# Mutating an antibody Fv against a GHMP kinase N-terminal domain-containing protein

The target, a GHMP kinase N-terminal domain-containing protein from Bacillota: MYRVKVPATSANMGPGFDCMGVALDIYNTVAAEEIPEGLVIENHGRDAGLIGKDDSNLIYKAMKTVFEKVGYIPAGLKITSYNEIPVARGLGSSAASTAAGLILANAMTG

The starting Fv, with each chain numbered sequentially: VH: EVQLVESGGGLVKPGGSLKLSCAASGFTFKKSPMSWVRQTPEKRLEWVAMIWHDGSLIYYPDSVKGRFTISRDNAKNTLYLQMSSLRSEDTAMYYCARHRWREGFDYWGQGTLVTVSS VL: DIQMTQSPASQSASLGESVTITCLASQTIRDRLAWYQQKPGKSPQLLIYAADKLADGVPSRFSGSGSGTKFSFKISSLQAEDFVSYYCQQSRLAPLTFGGGTKLEIK

Modelled complex:
């Protein structure tokens, strides 16, 4: 099992710092593990009902990008998230999901 | 009981095309990665294609990339291999195989013979 | 690509003896190695998975060991039905690759 904790972010720190983002003290925690078959996505916490449990899931999509690049063949995959970051509030929920997926898949493949 | 039954093999001339099928039963086909593996007349085993349970990950070795296409129909529990631009070195027994994590290929069909010859 | 070098290509032995077959991977495959038995005219059958784990129904005289790049497969107390062909296979990364095989012959 691999687990990662990713912060919310907010870009724009004022004039002269437009290329910088700030990590906030709000997190999503995501775990992934290989399972014998299938795809299992469990979402918990903030806005869990708004997050897809199918192949459109951003964590899953990001993980597949890594798998394709290295030639890794998972049997089945279980993804569990515990979310504090509100969806669609400009706090980087999509970016956090993408980062978590990339980090987790990179750890699984070595 | 798990069963994998290949069909569609035969004799074909170089440059020809052939489509193989594998009928699966006795397990939840739509949850399992599947592969085609071939065995040459020299008894060498070569993996030739893999497709993930939902079709979203597909891999080929360079020897067949661009010439072979793996696909699956999860509603019909069937795996396919479309072969084109066939060469004499593609002559082999073609097996359908189920891939399971840490268990390798735990079930294989009986194979279907493909012969590419003038 | 990960090359699998299997040795020996053939081996003679007598009933009741032990034999060891070796596979070398060109780069680490962790424990993602399987061993298959193939009887003449039949498809391969899985014997060992994850380098050292017996598949269901496989007799305990079969064993596997190793990790990383060097793997061994051993048959203790050879039985008549064991004189067939054996293959290793790595499943860490595509393209998935097999060793060249070992034919075990009765002496």
């Amino acid at each position: 099992m691999y687990r990662v904790k990713v912060p919310a972010t907010s870009a724009n720190m004022g004039p002269g710092f437009d290329c910088m983002g700030v990590a906030l003290d709000i997190y999503n925690t995501v775990a992934a593990e290989e399972i014998p078959e299938g795809l299992v996505i469990e979402n918990h916490g903030r806005d869990a009902g708004l997050i897809g449990k199918d192949d459109s899931n951003l964590i899953y999509k990001a993980m597949k990008t890594v798998f394709e690049k290295v030639g890794y063949i998972p049997a089945g995959l279980k993804i569990t998230s515990y979310n504090e970051i509100p969806v669609a509030r400009g706090l980087g929920s999509s970016a956090a999901s993408t980062a978590a997926g990339l980090i987790l898949a990179n750890a699984m493949t070595g | 009981e798990v069963q994998l039954v290949e069909s569609g093999g035969g004799l074909v001339k170089p440059g020809g095309s052939l489509k193989l099928s594998c009928a699966a039963s006795g397990f939840t086909f739509k949850k399992s990665p599947m592969s085609w593996v071939r065995q040459t007349p020299e008894k060498r085993l070569e993996w030739v294609a893999m497709i993930w349970h939902d079709g979203s990950l597909i891999y080929y070795p360079d020897s067949v990339k661009g010439r072979f296409t793996i696909s699956r129909d999860n509603a019909k529990n069937t795996l396919y291999l479309q072969m084109s631009s066939l060469r004499s070195e593609d002559t082999a027994m073609y097996y359908c195989a189920r891939h399971r994590w840490r268990e390798g290929f735990d079930y294989w069909g009986q194979g279907t013979l493909v012969t590419v010859s003038s | 690509d990960i090359q699998m070098t299997q040795s020996p290509a053939s081996q003679s032995a007598s009933l009741g003896e032990s034999v060891t077959i070796t596979c070398l991977a060109s780069q680490t495959i962790r424990d993602r190695l399987a061993w298959y038995q193939q009887k003449p005219g039949k498809s391969p059958q899985l014997l060992i998975y994850a380098a050292d784990k017996l598949a269901d129904g496989v007799p305990s005289r079969f064993s596997g060991s190793g990790s990383g790049t060097k793997f061994s497969f051993k048959i203790s107390s050879l039985q008549a039905e064991d004189f067939v062909s054996y293959y290793c296979q790595q499943s860490r990364l595509a393209p998935l690759t097999f060793g060249g095989g070992t034919k075990l012959e009765i002496k």

Nothing here was assayed; all structures and effects on binding are model predictions.

## Design 1: heavy-chain Tyr59→Arg + light-chain Leu93→Ile

Predicted affinity falls sharply from that of the starting Fv, the first template, and no reliable pose emerges. In the template, Tyr59 hydrogen-bonds to the target's Phe67 and Tyr72 backbones and lies against Gly71–Ile73, while Leu93 touches Val70 and Tyr72. Flexible, charged arginine may replace that ring poorly.

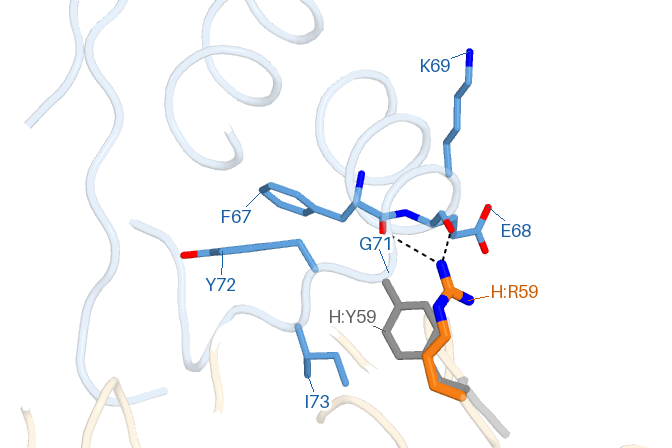
Heavy-chain Tyr59→Arg near target Phe67, Tyr72 and Ile73, with the old side chain gray, the new orange and the target blue. Only one of the repeated predictions is pictured each time, with dashes for its possible hydrogen bonds; the text follows the consensus of the predictions, so the two can differ.

## Design 2: heavy-chain Asp54→Pro + Arg100→Glu; light-chain Arg92→Ser + Ala94→Asp

These mutations are expected to reduce affinity greatly, and the pose is uncertain. Asp54, Arg92 and Ala94 originally hydrogen-bond to target Tyr60, Thr109 and Gly71, respectively; Arg100 only grazes Pro36. Aspartate might be hard to accommodate where alanine fits against Gly71.

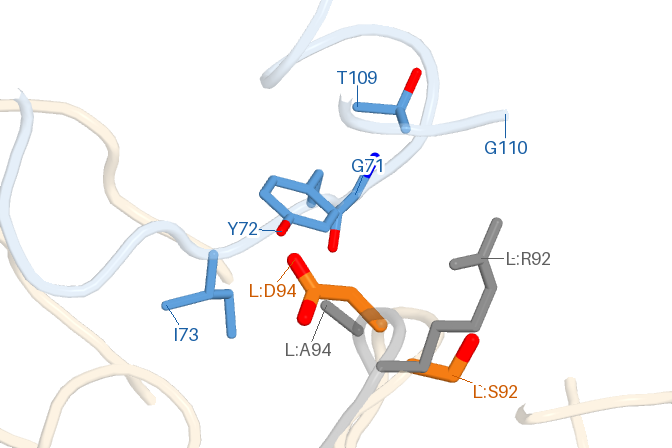
Light-chain Ala94→Asp + Arg92→Ser, overlaid on the template's pose, near target Gly71 and Thr109.

## Design 3: light-chain Leu93→Tyr + Leu96→Lys

This pair is predicted to be harmful, with no dependable pose. Both leucines make hydrophobic contacts in the template, Leu96 with target Ile73, where burying a lysine could be costly.

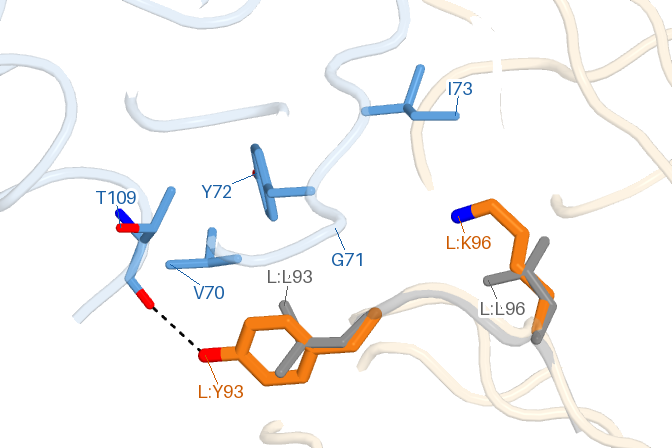
Light-chain Leu93→Tyr + Leu96→Lys near target Val70, Tyr72 and Ile73.

## Design 4: heavy-chain Asp54→Asn + His99→Tyr + Trp101→His; light-chain Leu93→Arg

Predicted affinity rises, making this the new template. Asn54 gives up a hydrogen bond to target Tyr60 but removes a negative charge beside Asp55. Arg93 trades packing for a hydrogen bond to the Thr109 backbone. Tyr99 only brushes Ile73, and His101 keeps tryptophan's contact with Ala75 but loses Glu34 and Ile35. Charge relief and the new bond may outweigh these losses.

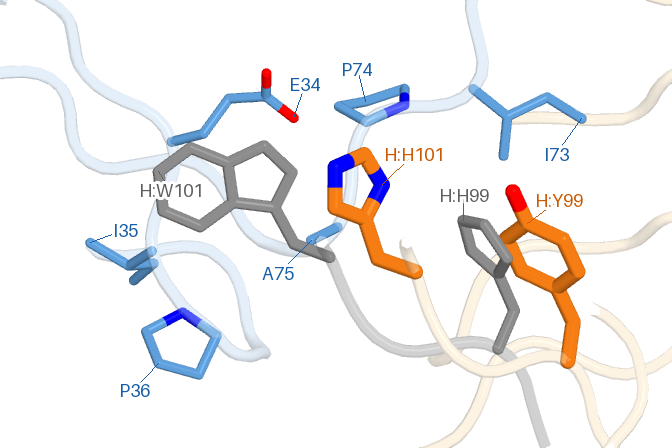
Heavy-chain Trp101→His + His99→Tyr near target Glu34, Ile73 and Ala75.

## Design 5: heavy-chain Trp52→Tyr + Asn54→Gln + Tyr59→Phe + Tyr99→Arg

Here predicted affinity decreases. Tyr52 still touches target Tyr60 and Pro74 but loses tryptophan's other packing and its bonds to the Pro74 and Ala75 backbones. Phe59, lacking a hydroxyl, drops the Tyr72 backbone bond. Gln54 meets Asp55 and Arg99 bonds to the Ile73 backbone, apparently without compensating.

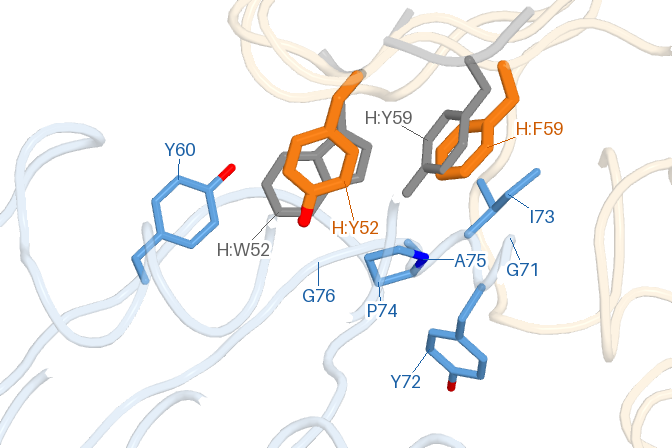
Heavy-chain Trp52→Tyr + Tyr59→Phe near target Tyr60, Tyr72 and Pro74.

## Design 6: heavy-chain His101→Phe + light-chain Leu96→Tyr

The two mutations are expected to reduce affinity. Phe101 leaves target Ala75 for Glu34 and Ile35, and Tyr96 exchanges packing on Ile73 for a bond to its backbone. The pose shifts and heavy-chain Trp52 loses its Ala75 bond, so the cost may be distributed.

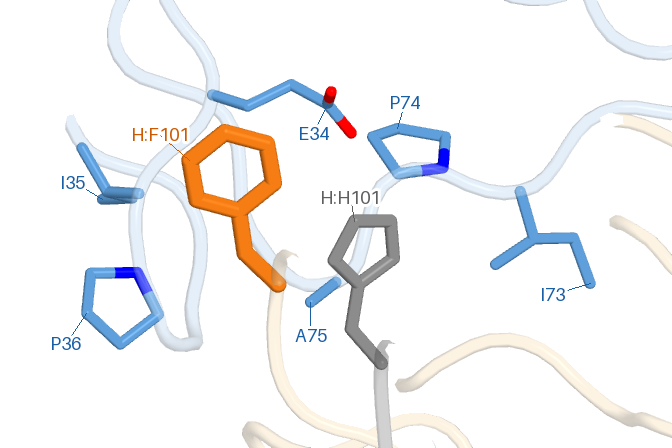
Heavy-chain His101→Phe near target Glu34, Ile35 and Ala75.

## Design 7: heavy-chain Asn54→Arg + Leu57→Pro + Tyr59→Leu + His101→Ile

Predicted affinity falls steeply, and the Fv cannot be placed reliably. In the template, Asn54 and His101 contact little, but Leu57 covers the target helix at Lys64, Phe67 and Glu68. Proline may distort CDR-H2 there, and leucine cannot supply Tyr59's hydroxyl.

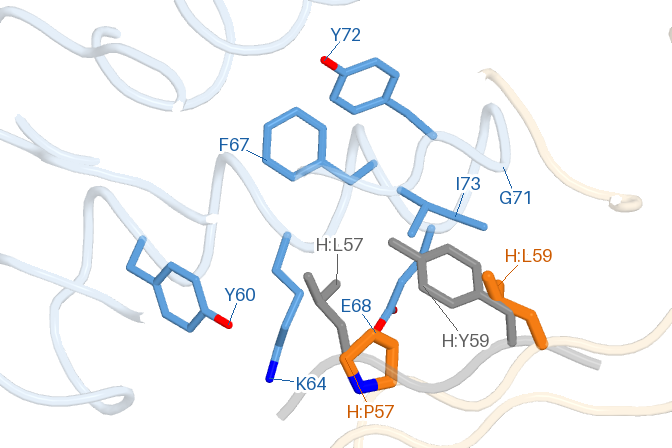
Heavy-chain Tyr59→Leu + Leu57→Pro near target Lys64, Phe67 and Tyr72.

## Design 8: heavy-chain Pro33→Ala + His53→Phe; light-chain Leu96→Phe

This combination is expected to enhance affinity and becomes the template. Phe53 extends histidine's contact with target Gly38 to Leu39, Phe96 retains Ile73, and Ala33 lightly touches Ile73 and Ala75. Heavy-chain Lys31 regains a backbone bond to Gly38. Better hydrophobic packing is plausible, though no mutation is tested alone.

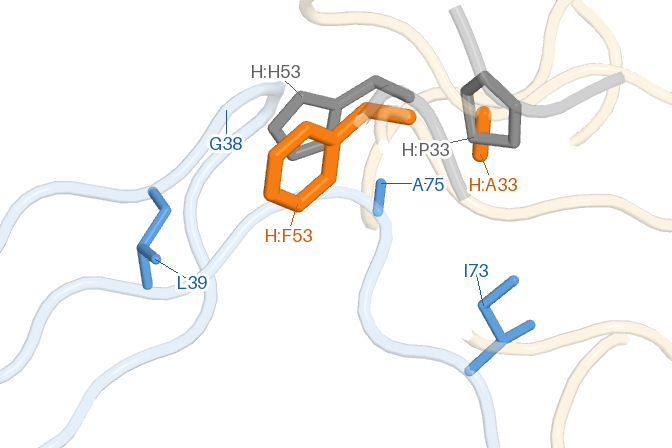
Heavy-chain His53→Phe + Pro33→Ala near target Gly38, Leu39 and Ala75.

## Design 9: heavy-chain Leu57→Tyr + His101→Arg; light-chain Arg30→His + Arg93→His

The set is predicted to be very harmful and yields no trustworthy pose. In the template, His101 now hydrogen-bonds to target Glu34, while Arg30 and Arg93 bond to the backbones of helical Met108 and Thr109. Histidines may be too short to reach them, and tyrosine may fit Leu57's site poorly.

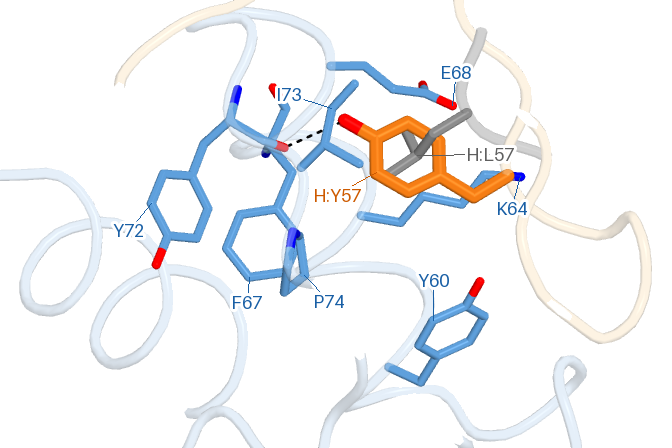
Heavy-chain Leu57→Tyr near target Lys64, Phe67 and Glu68.

## Design 10: heavy-chain Trp52→Met + Tyr99→Val + His101→Lys; light-chain Arg93→Ala

Predicted affinity decreases greatly, leaving the binding mode unresolved. Three rings disappear, which touched target Pro74, Ala75 and Glu34, respectively. Methionine cannot reproduce Trp52's broad face and ring NH, nor alanine Arg93's reach to Thr109.

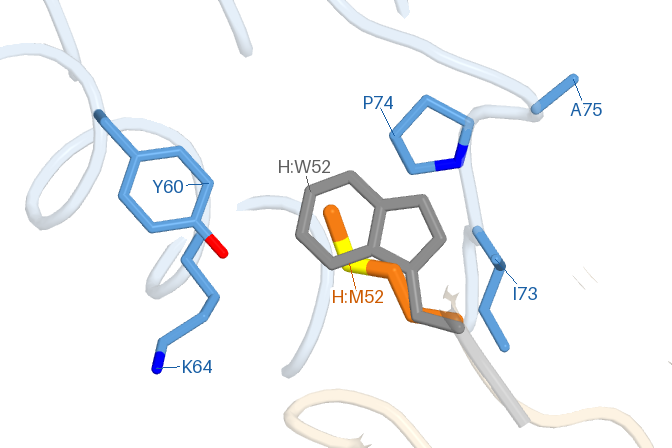
Heavy-chain Trp52→Met near target Tyr60, Lys64 and Pro74.

## Design 11: heavy-chain Phe53→His + His101→Phe; light-chain Arg30→Asn + Arg93→Leu

A large fall in affinity is predicted. His53 keeps phenylalanine's contacts, but Phe101 cannot hydrogen-bond to target Glu34. Asn30 loses Met108, and Leu93 rests on Tyr72 instead of bonding to Thr109. These lost polar links probably contribute.

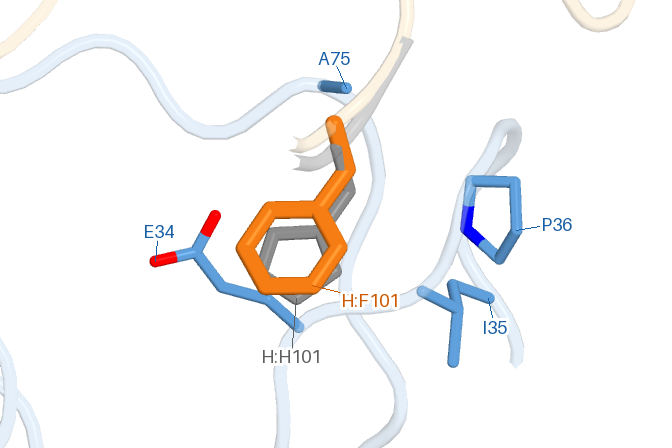
Heavy-chain His101→Phe near target Glu34 and Ile35.

## Design 12: heavy-chain Met50→Tyr + Phe53→Gly + Tyr99→Arg

Affinity is expected to fall markedly. Tyr50 keeps target Ile73 and adds a Pro74 backbone bond, while Arg99 gains a salt bridge to Glu34 and an Ile73 backbone bond. However, Gly53 abandons Gly38 and Leu39, and heavy-chain Trp52 slips off Lys64 and Ile73. The lost packing may outweigh the new bonds.

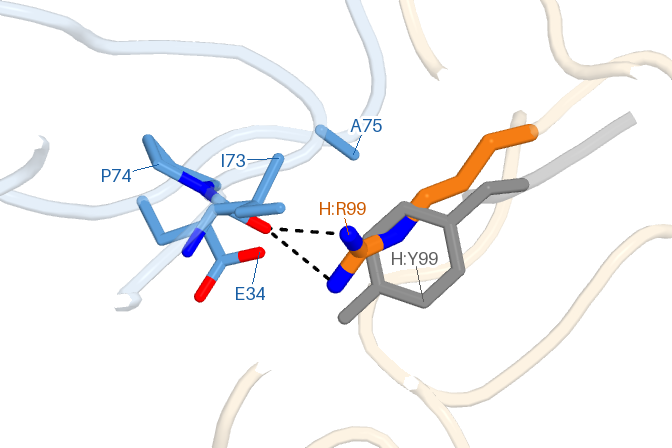
Heavy-chain Tyr99→Arg near target Glu34, Ile73 and Ala75.

## Design 13: heavy-chain Ser56→Gly + Leu57→Tyr + Tyr59→Phe

Predicted affinity decreases substantially. Gly56 bonds to target Lys64 through its backbone but loses serine's bond to Tyr60. Phe59 forfeits the Phe67 and Tyr72 backbone bonds. Tyr57 stays on the helix and picks up the Tyr72 backbone, but this seems an inadequate substitute for the two lost hydroxyls.

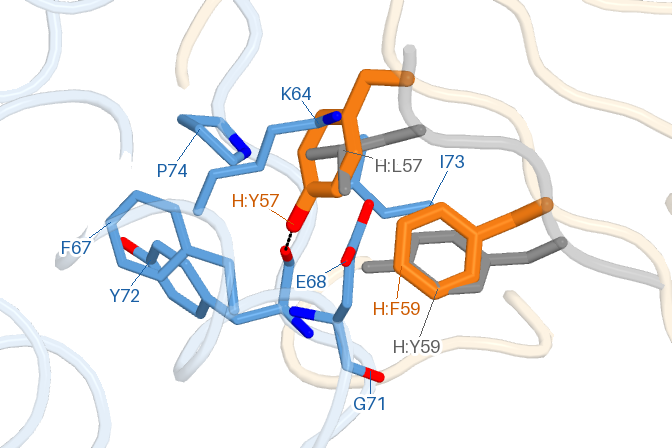
Heavy-chain Leu57→Tyr + Tyr59→Phe near target Phe67, Glu68 and Tyr72.

## Design 14: heavy-chain Arg102→Pro + light-chain Arg92→Leu

The pair is predicted to be helpful and is carried into the template. Direct contacts do not explain this: neither residue at 102 touches the target steadily, and Leu92 loses the Thr109 bond and merely grazes Tyr72. Proline might stiffen CDR-H3. Elsewhere, heavy-chain Trp52 gains Leu77, Tyr99 gains Ile73, and Ser56 bonds to Lys64.

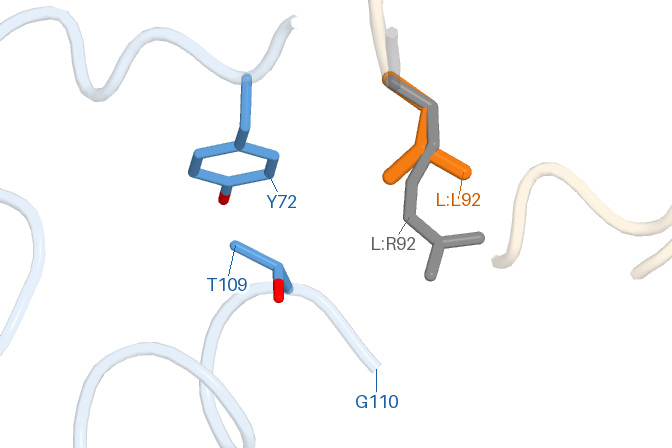
Light-chain Arg92→Leu near target Tyr72 and Thr109.

## Design 15: heavy-chain Ser32→Asn + Trp52→Leu + Leu57→Pro + Tyr99→Lys

Predicted affinity falls far below the template's. Leu52 retains only target Ile73 from tryptophan's broad footprint, and Pro57 loses Phe67 and Ile73. Asn32 bonds to Glu37 and Lys99 swaps packing for an Ile73 backbone bond, but these apparently cannot offset the lost hydrophobic contact.

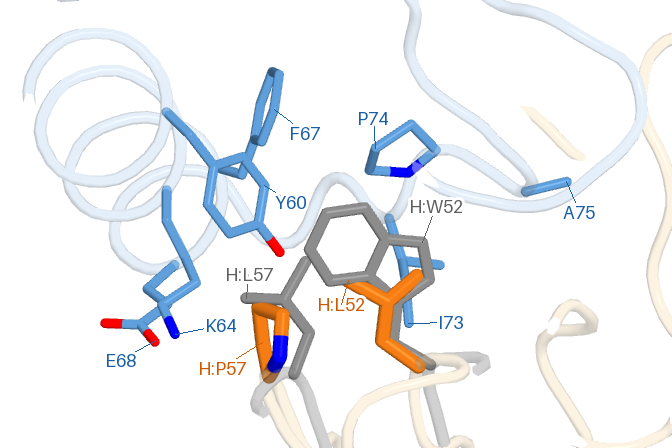
Heavy-chain Trp52→Leu + Leu57→Pro near target Tyr60, Phe67 and Ile73.

## The final design

Design 14, which also carries the mutations of Designs 4 and 8, is the best overall, with a confidently modelled interface and much higher predicted affinity than the starting Fv.

Its sequence: VH: EVQLVESGGGLVKPGGSLKLSCAASGFTFKKSAMSWVRQTPEKRLEWVAMIWFNGSLIYYPDSVKGRFTISRDNAKNTLYLQMSSLRSEDTAMYYCARYRHPEGFDYWGQGTLVTVSS VL: DIQMTQSPASQSASLGESVTITCLASQTIRDRLAWYQQKPGKSPQLLIYAADKLADGVPSRFSGSGSGTKFSFKISSLQAEDFVSYYCQQSLRAPFTFGGGTKLEIK

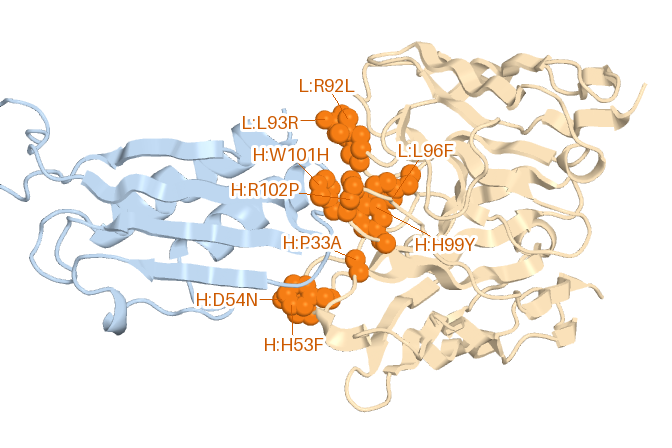
The final complex, target pale blue and Fv pale orange, with mutated side chains as orange spheres.

## What this target wants from a binder

Because mutations always come in groups, individual preferences are inferences. The predictions favor covering the target's Gly71–Ala75 loop and neighboring helix with heavy-chain Trp52, Leu57 and Tyr59: a broad ring, an aliphatic side chain and a ring whose hydroxyl can bond to the backbone. Every design replacing any of them fares worse. Target Ile73 suits hydrophobic partners, including heavy-chain Met50 and Tyr99 and light-chain Phe96, while a ring at heavy-chain 53 covers Gly38 and Leu39.

Around this core, the predictions favor neutral hydrogen-bonding groups at heavy-chain 54 and 56 for Tyr60 and Lys64, and a small residue at light-chain 94 against Gly71. Target Glu34 pairs with heavy-chain His101 and light-chain Arg32, Glu37 with heavy-chain Arg100, and the Met108 backbone with light-chain Arg30.

They argue against proline at heavy-chain 54 or 57, positive charges at heavy-chain 99 or light-chain 96 beside Ile73, and trading broad packing for scattered hydrogen bonds.